# Fitting a nanobody to an acidic and aromatic site on an OB-fold protein

A surface that mixes carboxylates with aromatic rings poses a double problem: a binder must cover the nonpolar faces without stripping water from charges it cannot pair. The site considered here, on an OB-fold nucleic acid binding domain-containing protein from Paracoccaceae, is such a surface. The binder is a 117-residue nanobody, numbered sequentially along its chain rather than by an antibody scheme.

Target sequence: MKKAILTSLSLAFPGMAFANLTIADLQPETQVTISGIVDRITDEDTFVLRDDSGEVEIYLGPNLVPVAVGSAVTVSGIVDDGLKLEIYAQSLETSEGETFTFQHDYN

Starting nanobody sequence: QVQLQESGGGLVQAGGSLRLSCAASGSSINLYYVGWYRQAPGKQRELVAVILWGSTDYADSVKGRFTISRDNAKNTVYLQMDSLRPEDTAVYYCNADRIKRRDDEYWGQGTQVTVSS

The target's strands present the acidic E29, E57, D80, D81 and E86 alongside Y59, I78, Y88 and Q90, while a terminal loop supplies H104 and Y106. Each design adds substitutions to the incumbent, the best binder so far, and is compared with it. All structures and binding outcomes are computational estimates, and none has been measured.

## 1. S27Q/I99K

Under S27Q/I99K, the interface is predicted to become much weaker. In the starting binder, CDR1 residue S27 only grazes target E29, while CDR3 residue I99 rests against target Y88. The variant yields no reliable pose. Placing a charge where a hydrocarbon meets an aromatic ring is a plausible cost, although the two substitutions cannot be separated.

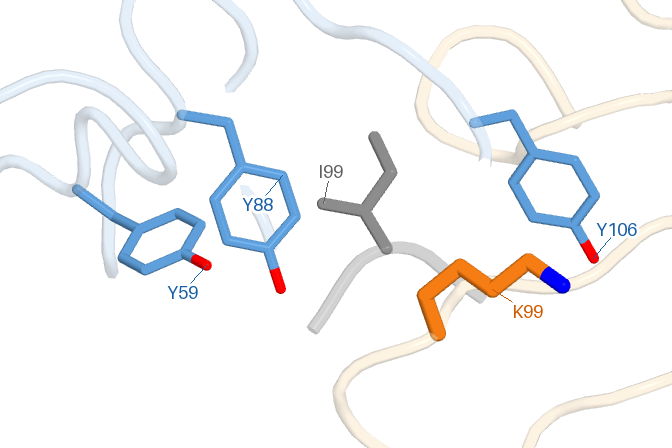
I99K, laid onto the earlier pose near target Y59, Y88 and Y106, with the old side chain gray, the new one orange and target residues blue. The close-ups each come from a single predicted structure, whose polar contacts are dashed; only those that persist from model to model count as bonds in the text.

## 2. N30L

Once N30L is made, the binder is expected to grip the target more tightly than the incumbent does. This CDR1 position lies against target I78 both before and after, so the likely benefit is that a nonpolar side chain suits isoleucine better than an amide. The gain comes despite the loss of links from binder S28, W53 and R98 to target E29, A89 and D80, respectively. N30L is carried forward.

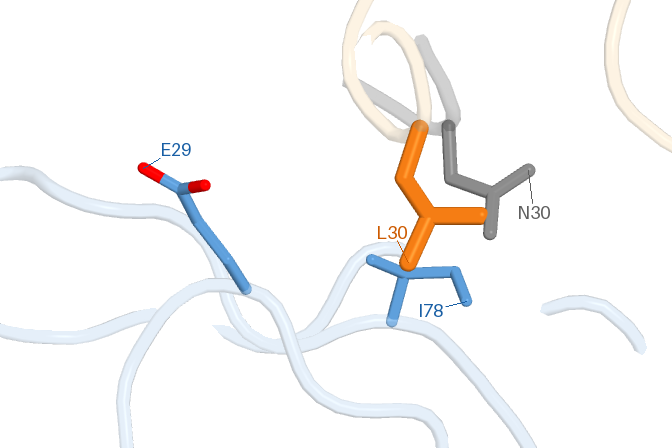
N30L beside target E29 and I78.

## 3. W53Y/R98Y

If W53Y/R98Y is introduced, the target is predicted to find the binder a far looser partner. W53 in CDR2 had covered target I78, Y88, Q90 and H104, and R98 in CDR3 had formed a salt bridge with target D81 and a hydrogen bond to target Y88. No dependable pose emerges. A smaller ring and a lost positive charge could each be responsible.

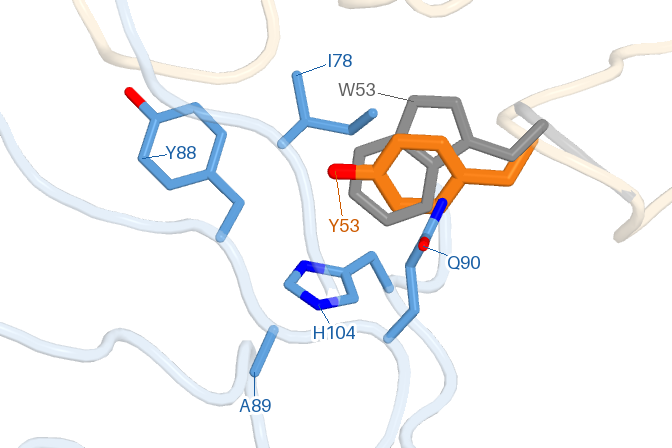
W53Y, laid onto the earlier pose among target I78, Y88, A89, Q90 and H104.

## 4. S28G/L31V

S28G/L31V is modelled as probably tighter than the incumbent. In CDR1, S28 scarcely reached target E29, whereas G28 hydrogen-bonds to it through the backbone. V31 retains leucine's contact with target D80 and Y88 but withdraws from E29 and D81.

Elsewhere, binder R98 trades its hydrogen bond to target Y88 for a salt bridge with D80, binder K100 pairs with target E57, and framework L47 meets target Y106. Smaller side chains may let the loops settle closer to the acidic groups. Both substitutions join the incumbent.

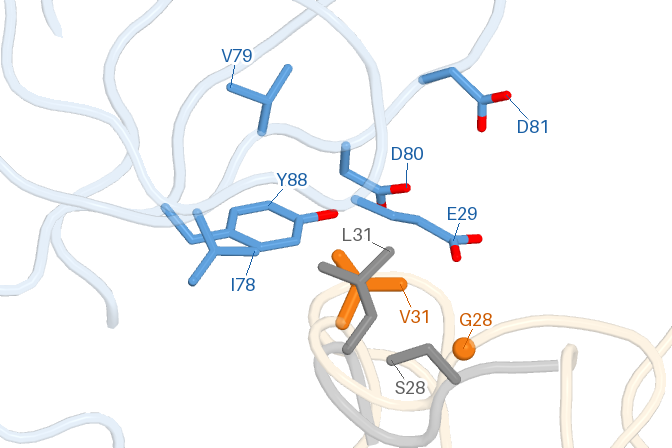
L31V and S28G near target E29, I78, D80, D81 and Y88.

## 5. W53L/R101H

Under W53L/R101H, the computed interface becomes much weaker. L53 keeps target I78, Q90 and H104 and adds a backbone hydrogen bond to Q90, but no longer reaches Y88. In CDR3, H101 hydrogen-bonds to target E86, where arginine had bonded to the D81 backbone. Binder Y37 gains a hydrogen bond to target Y106, but binder Y33 loses its hold on target H104 and D105. This pairing alone cannot apportion the loss.

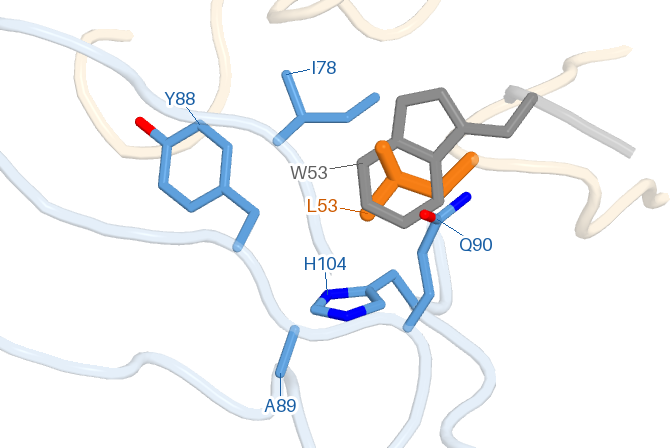
W53L among target I78, Y88, A89, Q90 and H104.

## 6. I29L/R101H

Once I29L/R101H is made, the predicted grip is tighter than the incumbent's. Binder position 29, in CDR1, makes no steady target contact as either residue. H101 again exchanges the target's D81 backbone for E86, now lying against that side chain as well as hydrogen-bonding to it. Binder S27 gains a hydrogen bond to target E29, while binder L30 leaves target I78.

The imidazole seems well placed for the glutamate, but an indirect effect of L29 on loop shape could also contribute. Both substitutions are retained.

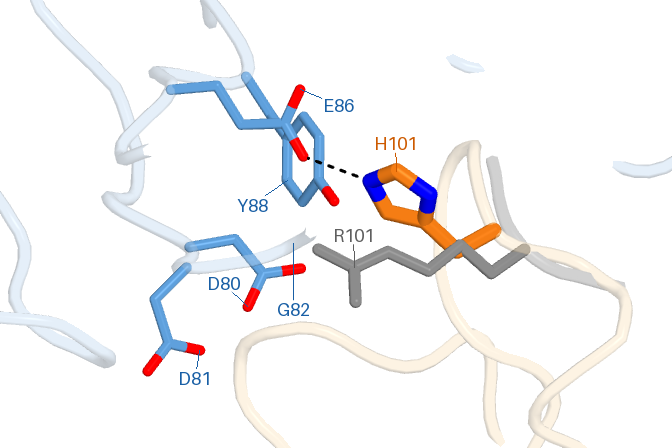
R101H near target D80, D81, G82, E86 and Y88.

## 7. G28N/W53L

With G28N/W53L, the target is expected to find the binder a much looser partner. N28 preserves the backbone hydrogen bond to target E29 and adds packing against it, so its contacts reveal no obvious fault. L53 again gives up target Y88, and binder Y33 detaches from target H104. That recurring pattern casts suspicion on the loss of tryptophan.

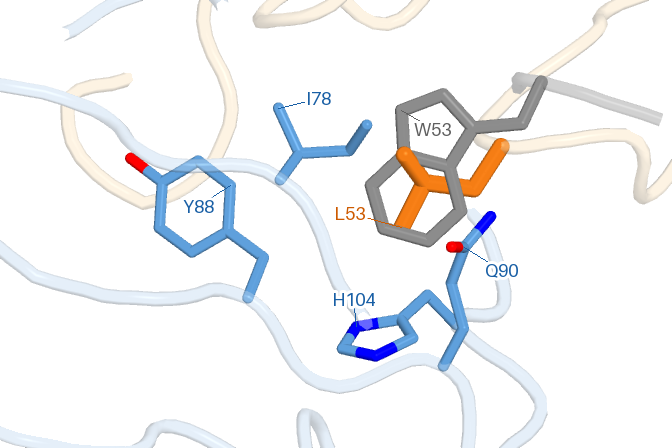
W53L beside target I78, Y88, Q90 and H104.

## 8. Y33T

Y33T is predicted to be far looser than the incumbent. In CDR1, Y33 lies against target H104 and Y106 and hydrogen-bonds to the H104 backbone, whereas threonine touches only Y106. The pose shifts, bringing binder L52 and D57 onto target Y106 while binder D97 loses it. Threonine keeps a hydroxyl but apparently lacks the reach and flat surface needed to hold this loop.

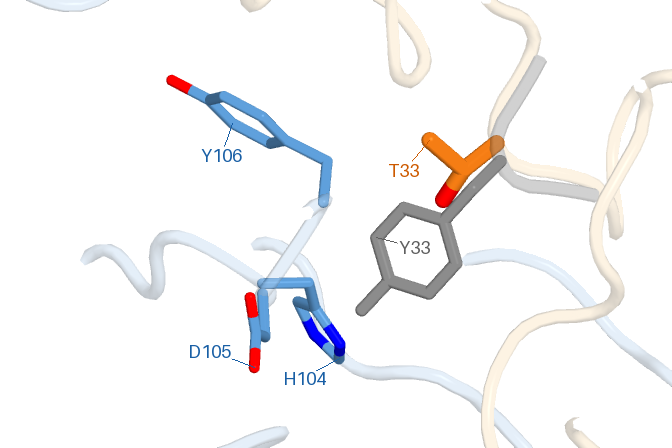
Y33T against target H104, D105 and Y106.

## 9. W53L

Under W53L alone, the modelled interface becomes much weaker. Leucine still meets target I78, Q90 and H104, but not Y88. Binder Y33 again releases target H104, and binder H101 no longer packs against target E86. This substitution is therefore sufficient for a large predicted loss. The broad indole probably ties the target's strands to its terminal loop in a way that hydrophobicity alone cannot.

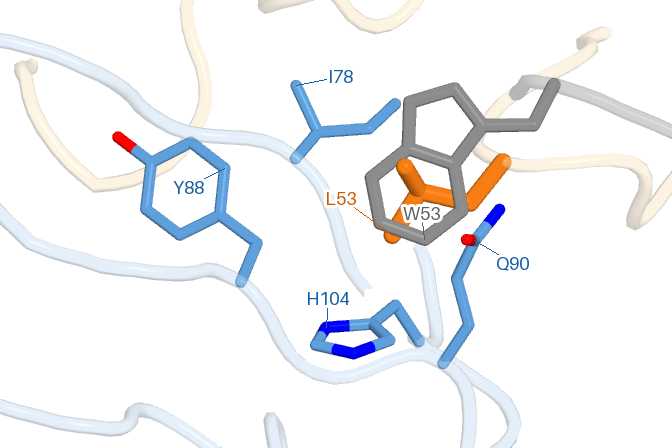
The single substitution W53L among target I78, Y88, Q90 and H104.

## 10. V31L

Once V31L is made, the binder is expected to hold the target more loosely than the incumbent does. The restored leucine extends beyond target D80 and Y88 to E29 and D81, and the pose moves. Binder L30 regains target I78 and binder R98 hydrogen-bonds to target Y88. However, the backbone hydrogen bonds from binder G28 to target E29 and from binder I99 to target Y88 disappear, as does binder K100's salt bridge with target E57. Extra bulk seems to displace better interactions, which supports a contribution from valine in design 4.

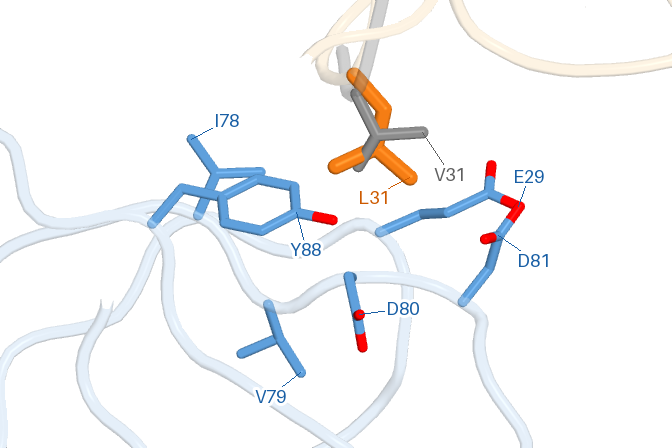
V31L near target E29, I78, D80, D81 and Y88.

## 11. W53L/D97K

If W53L/D97K is introduced, the target is predicted to find a far looser partner. L53 retains only target I78 and Q90. In CDR3, D97 had both packed against and hydrogen-bonded to target Y106, which lysine hardly reaches. New hydrogen bonds from binder R102 to the target's D105 and Y106 backbone do not compensate. Lysine cannot accept a hydrogen bond as aspartate does, but W53L is already so costly that the effect of D97K remains uncertain.

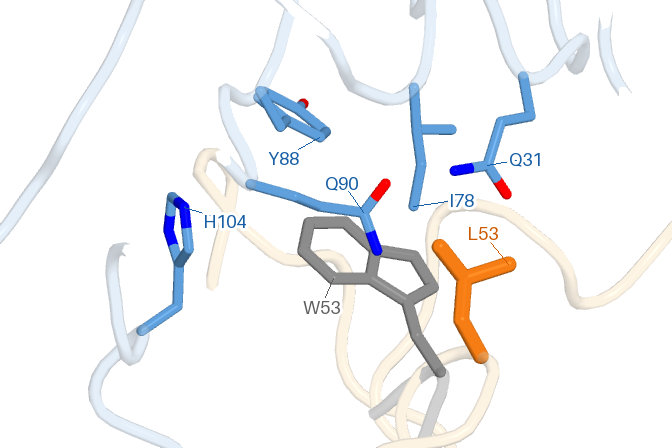
W53L near target Q31, I78, Y88, Q90 and H104.

## 12. R98Y

R98Y is computed to be far looser than the incumbent. Arginine forms salt bridges with target D80 and D81, and with tyrosine in its place no credible pose is obtained. A neutral ring presumably leaves these neighbouring carboxylates without a countercharge. This could suffice to explain design 3, leaving the effect of W53Y unresolved.

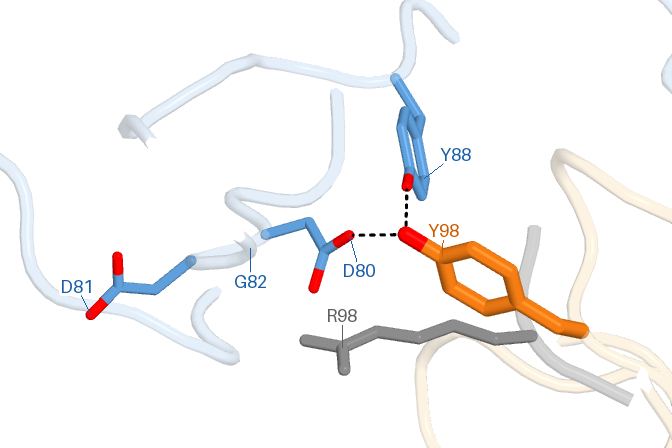
R98Y near target D80, D81, G82 and Y88.

## 13. L52Y

Under L52Y, the interface is predicted to weaken sharply. This CDR2 position contacts target H104 as either residue, but the pose shifts with tyrosine. Binder Y33 loses its hydrogen bond to the target's H104 backbone, and binder D97 parts from target Y106. The larger ring may crowd the loop out of alignment with these polar partners.

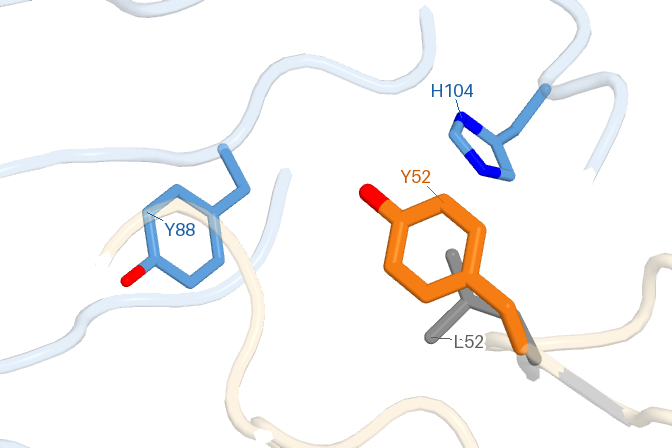
L52Y beside target Y88 and H104.

## 14. Y33T/L52A

Once Y33T/L52A is made, the expected grip is much looser than the incumbent's. Both positions abandon target H104: T33 touches only target Y106, and A52 moves onto Y106 with a backbone hydrogen bond. In the shifted pose, binder L30 gains target E29, T30 and I78, but binder G28, V31 and W53 lose target E29, Y88 and I78, respectively. Shrinking position 52 does not rescue Y33T, and its own effect is unknown.

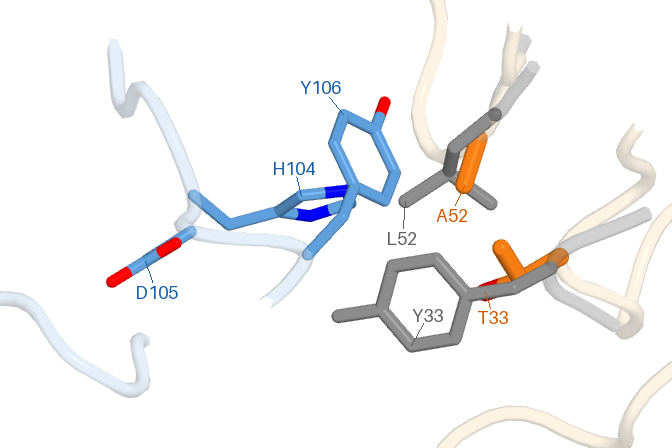
Y33T and L52A near target H104, D105 and Y106.

## 15. Y33T/W53L

With Y33T/W53L, the target is predicted to find the binder a looser partner. T33 again keeps only target Y106, and binder D97 loses that residue as the pose moves. Here L53 does reach target Y88, along with I78 and H104, and its backbone hydrogen-bonds to Q90. The penalty is milder than for either substitution alone. Repositioning may accommodate the smaller pair, although the contacts do not fully explain this.

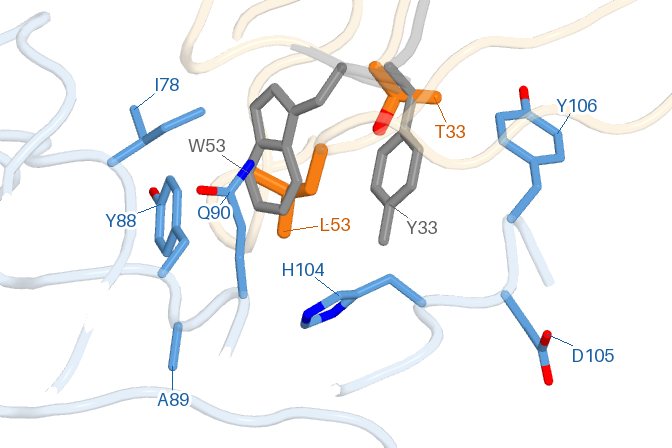
W53L and Y33T among target I78, Y88, Q90, H104 and Y106.

## 16. S27A/W53L

S27A/W53L is modelled as far looser than the incumbent. Alanine removes the hydroxyl at position 27, and the hydrogen bond to target E29 goes with it. L53 holds target I78 and Q90 but loses Y88 and H104, while binder Y33 loses its hydrogen bond to the H104 backbone. Because W53L alone gives a large predicted loss, the value of the serine cannot be inferred.

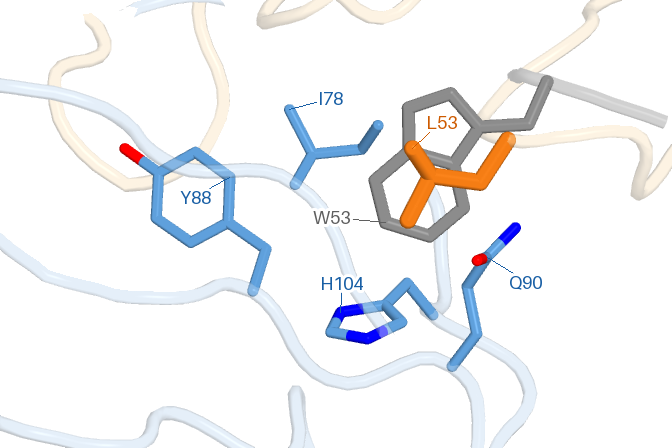
W53L, from the S27A/W53L design, near target I78, Y88, Q90 and H104.

## 17. I99L

Under I99L, the predicted interface becomes much weaker. I99 lies against target Y59 and Y88 and forms a backbone hydrogen bond to Y88, whereas leucine keeps only the packing on Y88. The pose shifts, separating binder G28 from target E29 and binder H101 from target E86. Since the residues are isomers, shape is the likely cause: branching at the β-carbon may fit the tyrosines and steady the backbone. Lysine, tried in design 1, also lacks that branch.

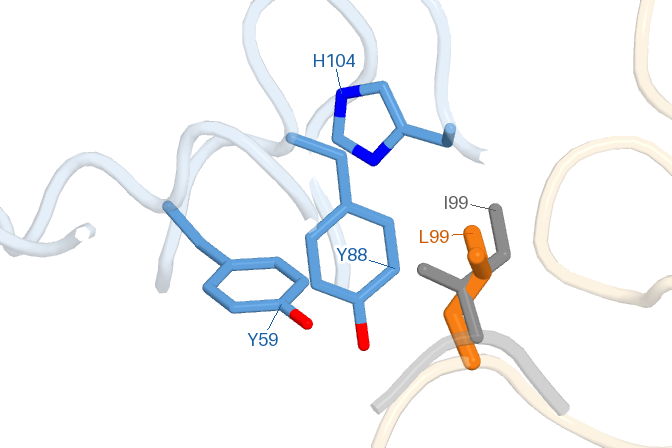
I99L near target Y59, Y88 and H104.

## What the target asks of a binder

The best binder overall is design 6, which carries S28G/I29L/N30L/L31V/R101H. Its modelled interface is confident, and it is predicted to bind far better than the starting nanobody.

Final nanobody sequence: QVQLQESGGGLVQAGGSLRLSCAASGSGLLVYYVGWYRQAPGKQRELVAVILWGSTDYADSVKGRFTISRDNAKNTVYLQMDSLRPEDTAVYYCNADRIKHRDDEYWGQGTQVTVSS

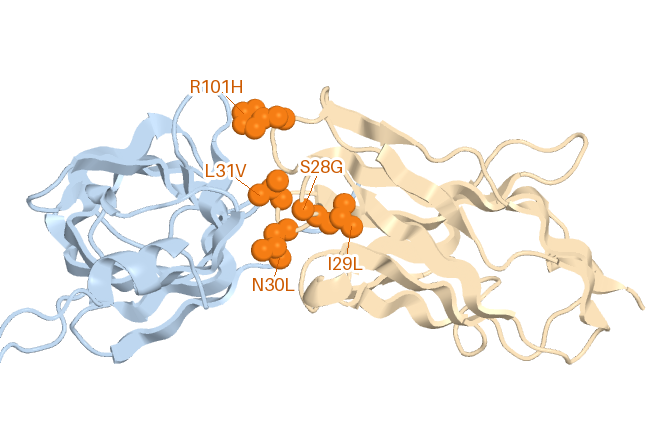
The final complex, with the target pale blue, the binder pale orange and the side chains that differ from the start as orange spheres.

The predictions favor large aromatic side chains at binder positions 33 and 53, with tyrosine holding target H104 and Y106 and tryptophan spanning target I78, Y88, Q90 and H104. They also favor arginine at 98 opposite target D80 and D81, isoleucine at 99 against target Y59 and Y88, compact valine at 31, and leucine over tyrosine at 52. Leucine is preferred to asparagine at 30, although its contact with target I78 does not persist.

Other features appear in the best model without having been tested alone. Binder S27 and G28 hydrogen-bond to target E29, binder K100 pairs with target E57 and E86, and binder H101 engages target E86. Binder Y37, L47, V50, D97 and R102 surround target Y106.

The predictions argue against shrinking the aromatics at 33 and 53, removing the charge at 98, enlarging 31 or 52, or treating leucine as equivalent to isoleucine at 99. They favor side chains that fit their own patch while leaving neighbouring hydrogen bonds and salt bridges in place.